# Side-chain swaps in a minibinder against a probable chorismate pyruvate-lyase

The target was a probable chorismate pyruvate-lyase from Colwelliaceae.

Target sequence: MFELKQQFPIGLDVNWVSADNAPTLQRLNDWLLDPSSLTARLKQHCSDFKVQVLGQKIEGCQAHEANDKILLGEQVLVREVVLFCDDIPHVFARSLLPLRSLTGKQQALAHLGEQSLGQVLFNDPALRREVVEVAEIEPSLRVCELAAMLNLKVNHNLWGRRSLFFIEDKPLMVAEVFLPGARAYIQQEL

Starting binder sequence: NNYTEEQEEKAEELIAELEELKEDFEGDKGLVEFFELLIESLEEGGPDVLETIAEIIADAREAQ

Modelled complex:
């Protein structure tokens, strides 16, 4: 039995700030602020891409995640996954999909299975990305405990981003934390 | 829960429809799981979801 599913929900209660406050490290910022599909970018750098679903549930949107588009207490489908490249965990993703956004053509988003939400979103020509926020991830957060359970050493603060997307007028929110093995943290000779 | 008597009846109808959909789509584990989550949402109460879940059910039937 895969013990990671027993950890769901991991959650992500962090202090999101404007992308203007992103770190000054050029490589990390290039990944954090990339407007393109993160899934497509990860696939360019690995031979074997996999999505591990930690879990899904429907609950009322909590205060630290609510905004003027996804309201406090609004019923949302919460989905948490880990993205693997060549068996190395790279990204923890937490998505909030309001039930009102899962009607019509967008119902497919509710039953992705082991497909990447990001990849499915970028196939929709009506996709808009409105707000991008970033956060430095404190070591005490459960996502850092998740990284340790995945046999990753958390030797530095992690970084995440949160994007508010729209398909037509239907909002959804995707937060992504780059785990310690991610290429965003690798110093490479240029 | 916060249902009126009329809303409780509606929620029960939606749950029955979702149970039928679970049988109709039994080969699609992702859809079955989604329908189970919708049933749980209806059972925990919250009249704000009734119309939205009814629309989701209608969309699923059109996809058959």
């Amino acid at each position: 039995m895969f013990e990671l599913k027993q950890q769901f929900p991991i959650g992500l209660d962090v202090n999101w700030v404007s992308a203007d406050n992103a770190p000054t490290l050029q490589r990390l910022n290039d990944w954090l602020l990339d407007p393109s599909s993160l899934t497509a970018r990860l696939k360019q750098h690995c031979s074997d891409f996999k999505v591990q679903v930690l879990g899904q549930k429907i609950e009322g949107c909590q205060a630290h995640e609510a905004n003027d588009k996804i309201l406090l207490g609004e019923q949302v489908l919460v989905r948490e996954v880990v993205l693997f490249c060549d068996d190395i965990p790279h990204v923890f993703a937490r998505s909030l999909l309001p039930l009102r956004s899962l009607t019509g053509k967008q119902q497919a988003l509710a039953h992705l299975g082991e497909q990447s939400l990001g990849q499915v979103l970028f196939n929709d020509p009506a996709l808009r990305r409105e707000v991008v926020e970033v956060a430095e991830i404190e070591p005490s957060l459960r996502v850092c405990e998740l990284a340790a359970m995945l046999n990753l050493k958390v030797n530095h603060n992690l970084w995440g981003r949160r994007s508010l997307f729209f398909i037509e007028d239907k909002p959804l929110m995707v937060a992504e934390v780059f785990l310690p093995g991610a290429r965003a943290y690798i110093q490479q000779e240029l | 829960n916060n249902y009126t008597e009329e809303q409780e009846e509606k929620a029960e109808e939606l749950i029955a429809e979702l149970e039928e959909l679970k049988e109709d789509f039994e080969g699609d584990k992702g859809l079955v799981e989604f329908f189970e989550l919708l049933i749980e949402s209806l059972e925990e109460g919250g009249p704000d979801v009734l119309e939205t879940i009814a629309e989701i059910i209608a969309d699923a039937r059109e996809a058959q």

All structures and binding effects described here were computed, and none was measured.

## 1. Phe34Leu

Phe34Leu was predicted to make the binder less potent than the starting design, which served as the reference. Phe34, in the binder's second helix, lay against target Leu102 and Ala110, whereas leucine reached only Ala110. Binder Ile56 picked up the contact with Leu102, but the smaller, branched side chain at 34 was probably a poor substitute for a broad ring on this nonpolar surface. The swap was dropped.

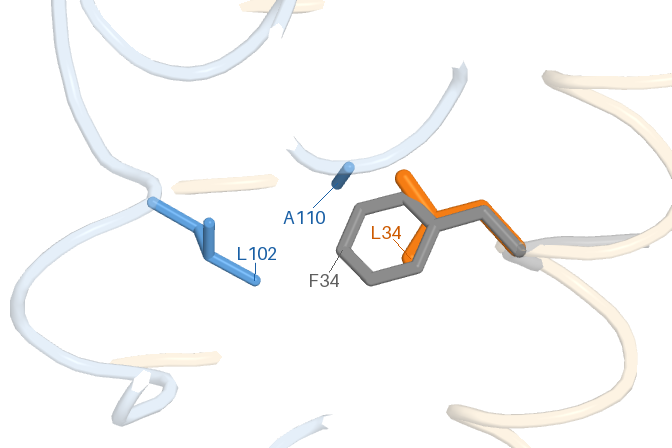
Phe34Leu beside target Leu102 and Ala110, with the old side chain in gray, the new one in orange and target residues in blue. The close-ups each come from a single predicted structure, whose polar contacts are dashed; the text follows the consensus of the predictions, so the two can differ.

## 2. Phe34Met

When introduced into the reference, Phe34Met impaired predicted binding. Methionine kept the contact with target Ala110 and reached Gln107 and His111, but it too let go of Leu102. A flexible chain can touch several neighbors without filling the space between them as a rigid ring does, which may explain the loss. Phe34 was retained.

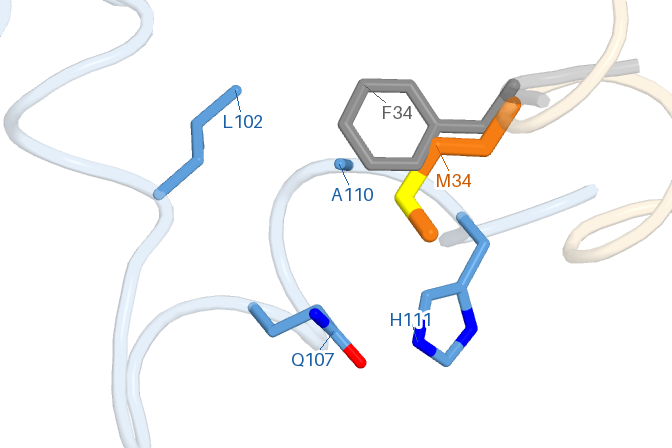
Phe34Met with target Leu102, Gln107, Ala110 and His111.

## 3. Ile56Ala

For Ile56Ala, the predicted outcome was a large loss of affinity. Position 56, in the binder's third helix, made a backbone hydrogen bond to target Gln107, and alanine preserved it. Elsewhere, binder Leu37 lost target Lys57, while binder Asp59 came to rest on target Thr103. These small changes did not account for so large a penalty. Isoleucine may have supplied nonpolar bulk that supported the helix against the target, and it stayed in place.

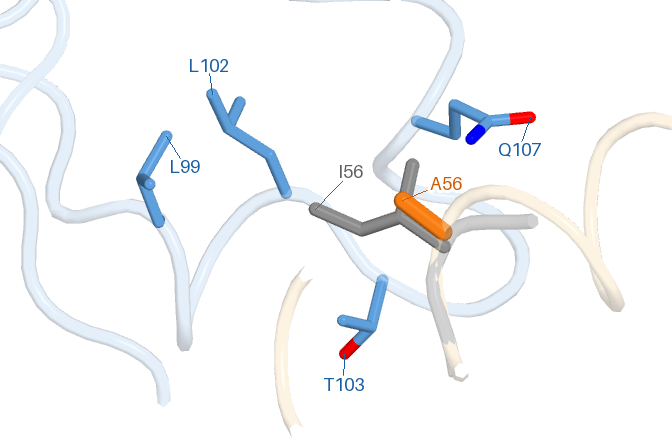
Ile56Ala with target Leu99, Leu102, Thr103 and Gln107.

## 4. Val49Leu/Asp59Glu

In the Val49Leu/Asp59Glu mutant, modelled recognition of the target was much poorer. Both swaps lengthened a side chain in the third helix while conserving its chemistry. Leu49 still lay on target Gln75, and Glu59 kept the hydrogen bond to the backbone of target Gly104 while adding contact with Thr103. The hydrogen bond from binder Ser41 to Gln75 disappeared. The longer side chains may have fitted less comfortably, but the contacts gave no clear cause and neither swap could be singled out. Both were discarded.

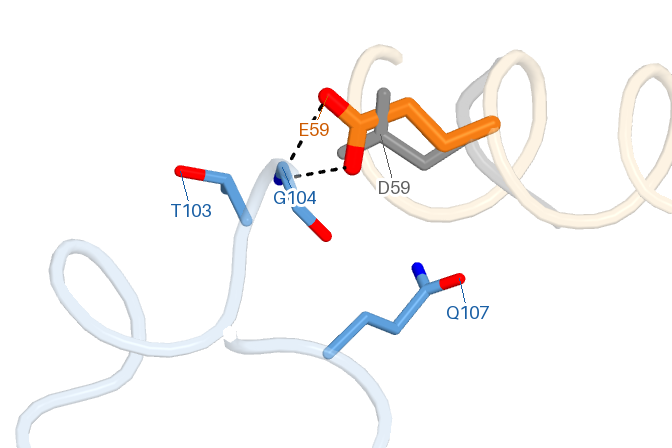
The Asp59Glu swap with target Thr103, Gly104 and Gln107.

## 5. Leu31Ala

Leu31Ala yielded a binder expected to grip the target more firmly than the reference. Leucine and alanine both met target His111 from the second helix, so the main differences lay elsewhere. Binder Phe34 gained contacts with target Leu77 and Leu99, and binder Glu33 formed a hydrogen bond to target Gln56, although the Ser41 bond to Gln75 was lost. Removing the branched side chain may have let the helix settle and seat its ring more fully. This mutant became the reference.

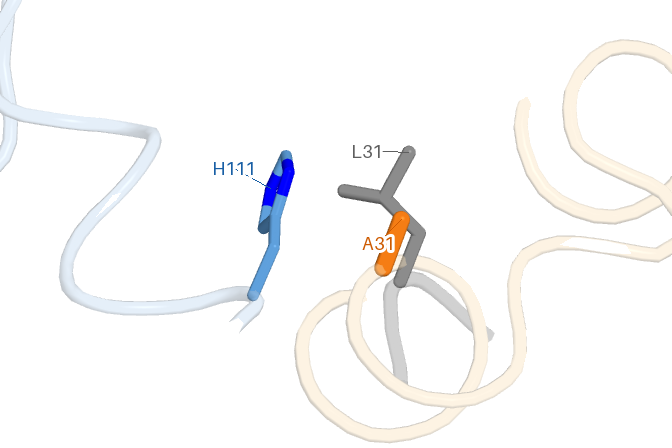
Leu31Ala next to target His111.

## 6. Leu38Ala/Asp59His

Leu38Ala/Asp59His was predicted to lower potency relative to the new reference. Leu38, in the second helix, had covered target Ile58 and Leu99, while alanine only grazed Ile58. His59 gave up the hydrogen bond to target Gly104 in exchange for contact with Thr103 and a backbone hydrogen bond to Gln107. Binder Glu44 gained a salt bridge to target Lys57, but binder Phe34 lost target Leu102. Either the thinner nonpolar packing or the missing aspartate could have been responsible, and neither swap was kept.

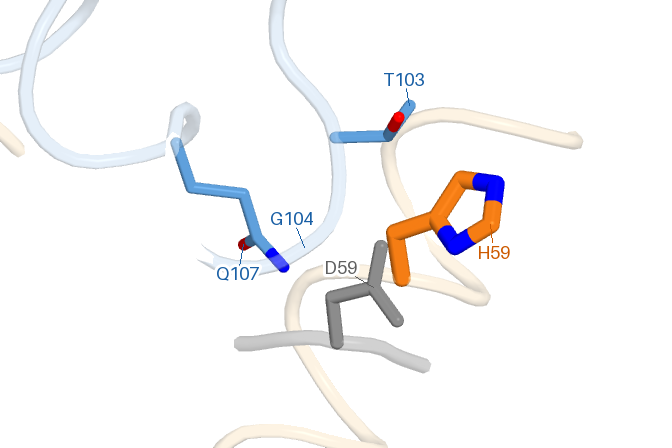
The Asp59His swap with target Thr103, Gly104 and Gln107.

## 7. Phe34Trp/Ile53Leu

Introducing Phe34Trp/Ile53Leu weakened computed binding. Tryptophan kept all of phenylalanine's partners, added target Ile58 and Gln107, and formed a hydrogen bond to the latter. Leu53, in the third helix, just brushed target Leu99, where isoleucine had made no lasting contact. However, binder Leu38 lost both Ile58 and Leu99, and the Glu33 bond to target Gln56 broke. The larger ring may have gained its contacts at its neighbors' expense, though an effect of Leu53 could not be excluded. The reference was unchanged.

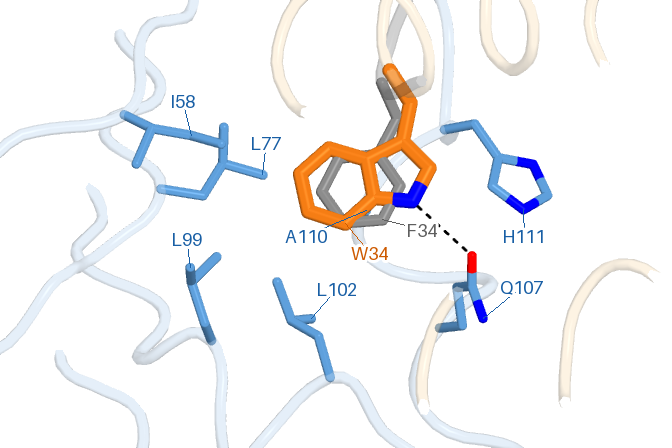
The Phe34Trp swap with target Ile58, Leu77, Leu99, Leu102, Gln107, Ala110 and His111.

## 8. Leu37Asp

The prediction for Leu37Asp was a loss of affinity. From the second helix, Leu37 had lain across the target strand bearing Gln56, Lys57 and Ile58. Aspartate kept Ile58 and formed a hydrogen bond to Gln56, but binder Glu33 lost its own bond to that residue. Contact with Lys57 also vanished, with no salt bridge despite the opposite charges. A carboxylate is costly to withdraw from water, and this site appeared to prefer a nonpolar cover. Leu37 was retained.

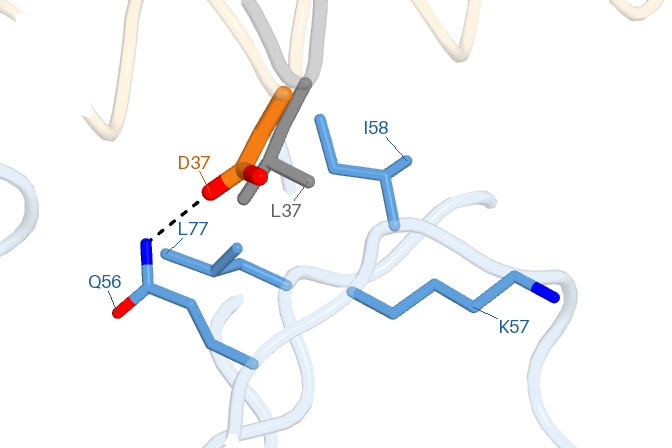
Leu37Asp with target Gln56, Lys57, Ile58 and Leu77.

## 9. Phe34Met/Phe35Val

With Phe34Met/Phe35Val, predicted recognition of the target was far poorer. The binder shifted position, leaving Met34 against target Leu77, Leu109 and Leu117 and away from Leu99, Leu102, Ala110 and His111. Phe35 had only skimmed target His111, and valine made no steady contact. Binder Asp28 formed hydrogen bonds to the backbone of target His111 and Leu112, while binder Ala31 lost His111. Removing two adjacent rings probably deprived the second helix of the shape that located it. The mutant was set aside.

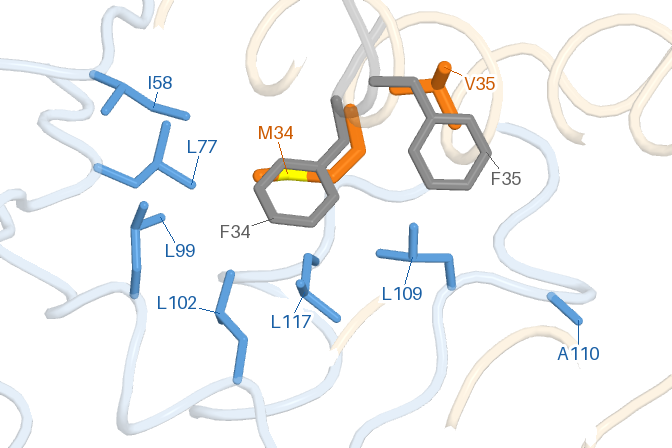
Phe34Met/Phe35Val with target Ile58, Leu77, Leu99, Leu102, Leu109, Ala110 and Leu117.

## 10. Ala63Glu

Ala63Glu gave a binder expected to hold the target about as firmly as the reference. Ala63, near the end of the third helix, had no persistent target contact, and glutamate came only into glancing contact with target Gln107. The added charge presumably remained in water, where it neither helped nor hindered. The swap was not carried forward.

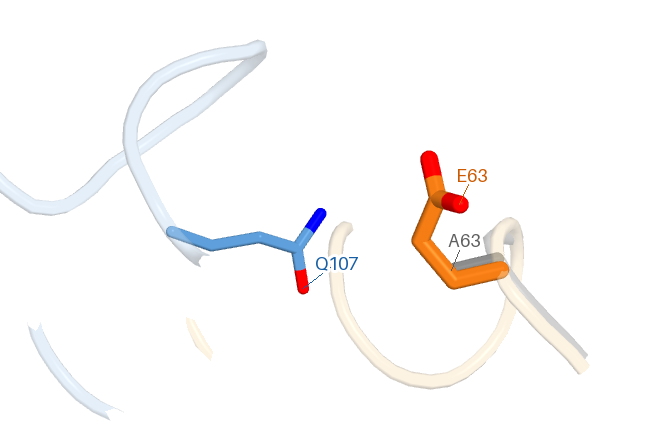
Ala63Glu near target Gln107.

## 11. Ile56Met/Ala60Gly

Ile56Met/Ala60Gly was predicted to render the binder much less potent. In the reference, Ile56 lightly touched target Leu99, Leu102 and Thr103. Methionine pressed more closely on them and made a backbone hydrogen bond to target Gln107, which position 60 skimmed both before and after. Yet binder Leu38 lost Leu99, and the Glu33 bond to target Gln56 was gone. Methionine may have crowded the interface, or glycine, which favors helices far less than alanine, may have loosened the third helix. Both swaps were dropped.

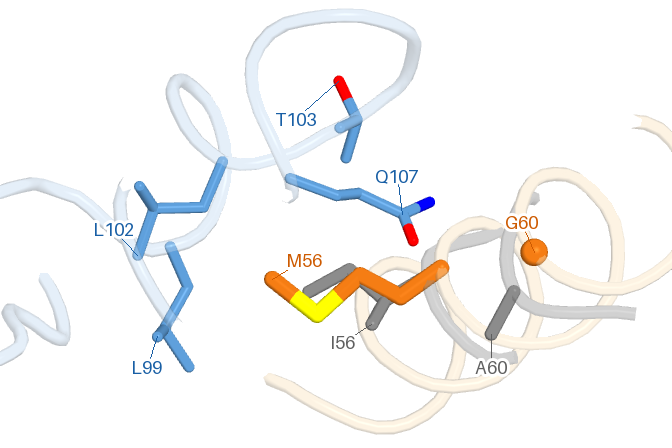
Ile56Met/Ala60Gly with target Leu99, Leu102, Thr103 and Gln107.

## 12. Ala31His

When placed in the reference, Ala31His had little effect on predicted binding. Histidine kept the contact with target His111 and added a hydrogen bond to it, while binder Phe34 lost target Leu99 and His111. The gain and the losses may have cancelled. Because a large polar side chain was tolerated, small size alone did not explain the earlier advantage of alanine over leucine. Ala31 remained in the reference.

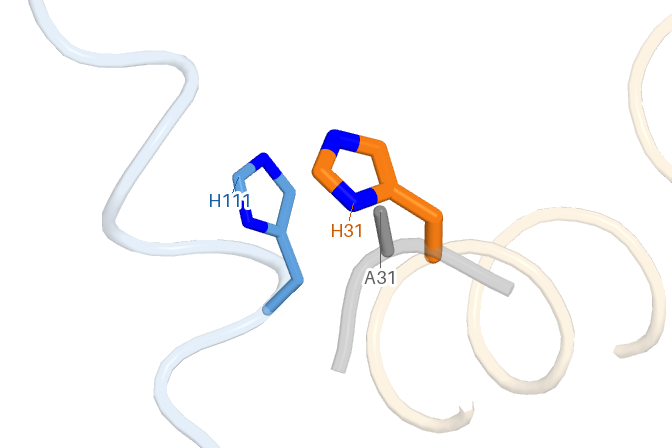
Ala31His beside target His111.

## 13. Ser41Thr/Gly46Ile

For Ser41Thr/Gly46Ile, the computed outcome was a gain of affinity. Thr41, in the second helix, rested on target Ile58 as serine had, but offered an extra methyl group. Gly46, in the following loop, had made no steady contact, whereas isoleucine lay against target Gln75. Binder Phe34 also reached target Gln107. Both swaps added nonpolar surface and plausibly extended the buried area, though their contributions were not separated. The pair was carried forward as the new reference.

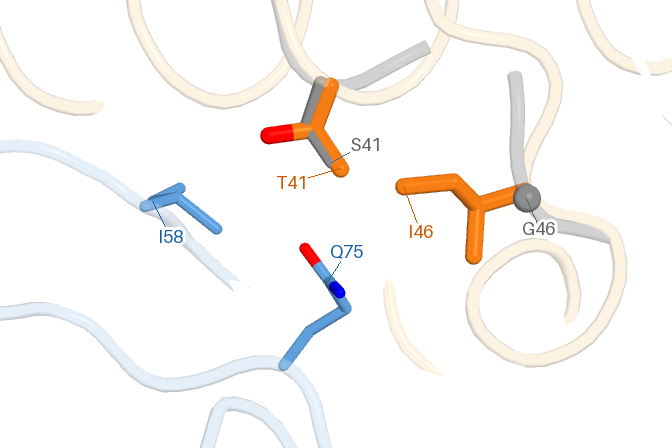
Ser41Thr/Gly46Ile with target Ile58 and Gln75.

## 14. Ile46Leu

In the Ile46Leu mutant, modelled recognition of the target was essentially intact. Leucine took over the loop's contact with target Gln75, although binder Val49 lost touch with target Leu99. The position seemed to accept either branching pattern in a nonpolar side chain of this size. With no clear advantage to leucine, Ile46 was kept.

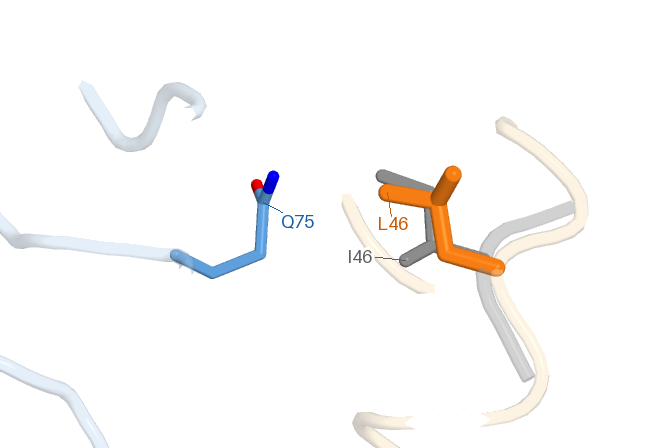
Ile46Leu against target Gln75.

## 15. Gly30Ala/Phe34Ile

Gly30Ala/Phe34Ile produced a binder predicted to grip the target less firmly than the reference. In the second helix, Ala30 made solid contact with target His111, which glycine had only approached. Ile34 kept target Leu77 and Ala110 but surrendered Leu99, Leu102, Gln107 and His111, with binder Ile56 taking up Leu102. Loss of the ring was the likelier cause, given the earlier single swaps at 34, although Gly30Ala was never tested alone. Neither swap was adopted.

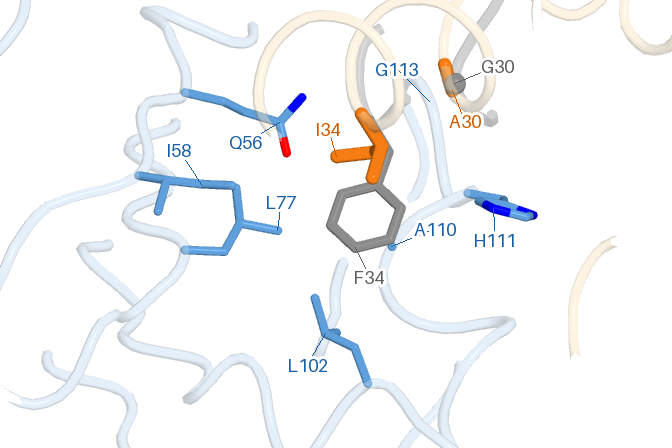
Gly30Ala/Phe34Ile with target Gln56, Ile58, Leu77, Leu102, Ala110, His111 and Gly113.

## The best design and what the target favors

The best design was Leu31Ala/Ser41Thr/Gly46Ile. It was predicted to bind better than the starting design, and its interface was modelled with confidence.

Final binder sequence: NNYTEEQEEKAEELIAELEELKEDFEGDKGAVEFFELLIETLEEGIPDVLETIAEIIADAREAQ

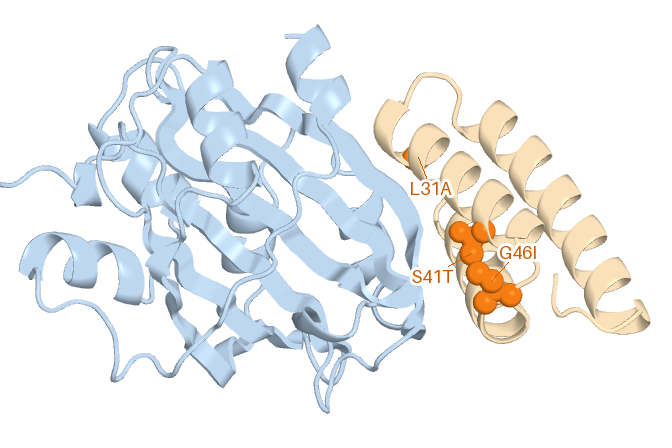
The final complex, with the target in pale blue, the binder in pale orange and the side chains that differ from the start as orange spheres.

The predictions favored a largely nonpolar interface centered on binder Phe34, whose ring met target Leu77, Leu99, Leu102, Gln107, Ala110 and His111. Every mutant that replaced it fared worse, whether the substitute was aliphatic or a larger ring. Beside it, they favored leucine at binder position 37, over target Gln56 to Ile58, and were consistent with a need for leucine at 38, over Ile58 and Leu99. At binder position 31, facing target His111, alanine outperformed leucine and histidine did about as well as alanine. Thr41 on target Ile58 was favored together with a branched nonpolar residue at 46, isoleucine or leucine, on target Gln75.

In the third helix, the predictions favored keeping Ile56. They also supported leaving Val49 on target Gln75 and Leu99, Asp59 bonded to the Gly104 backbone, and Ala60 in place, although these were changed only in pairs. Position 63 tolerated a charge. The changes to avoid were replacing the ring at 34, placing an acid at 37 and trimming 56 to alanine. Added contacts or hydrogen bonds at one position did not ensure better predicted binding, particularly when neighboring residues lost their own.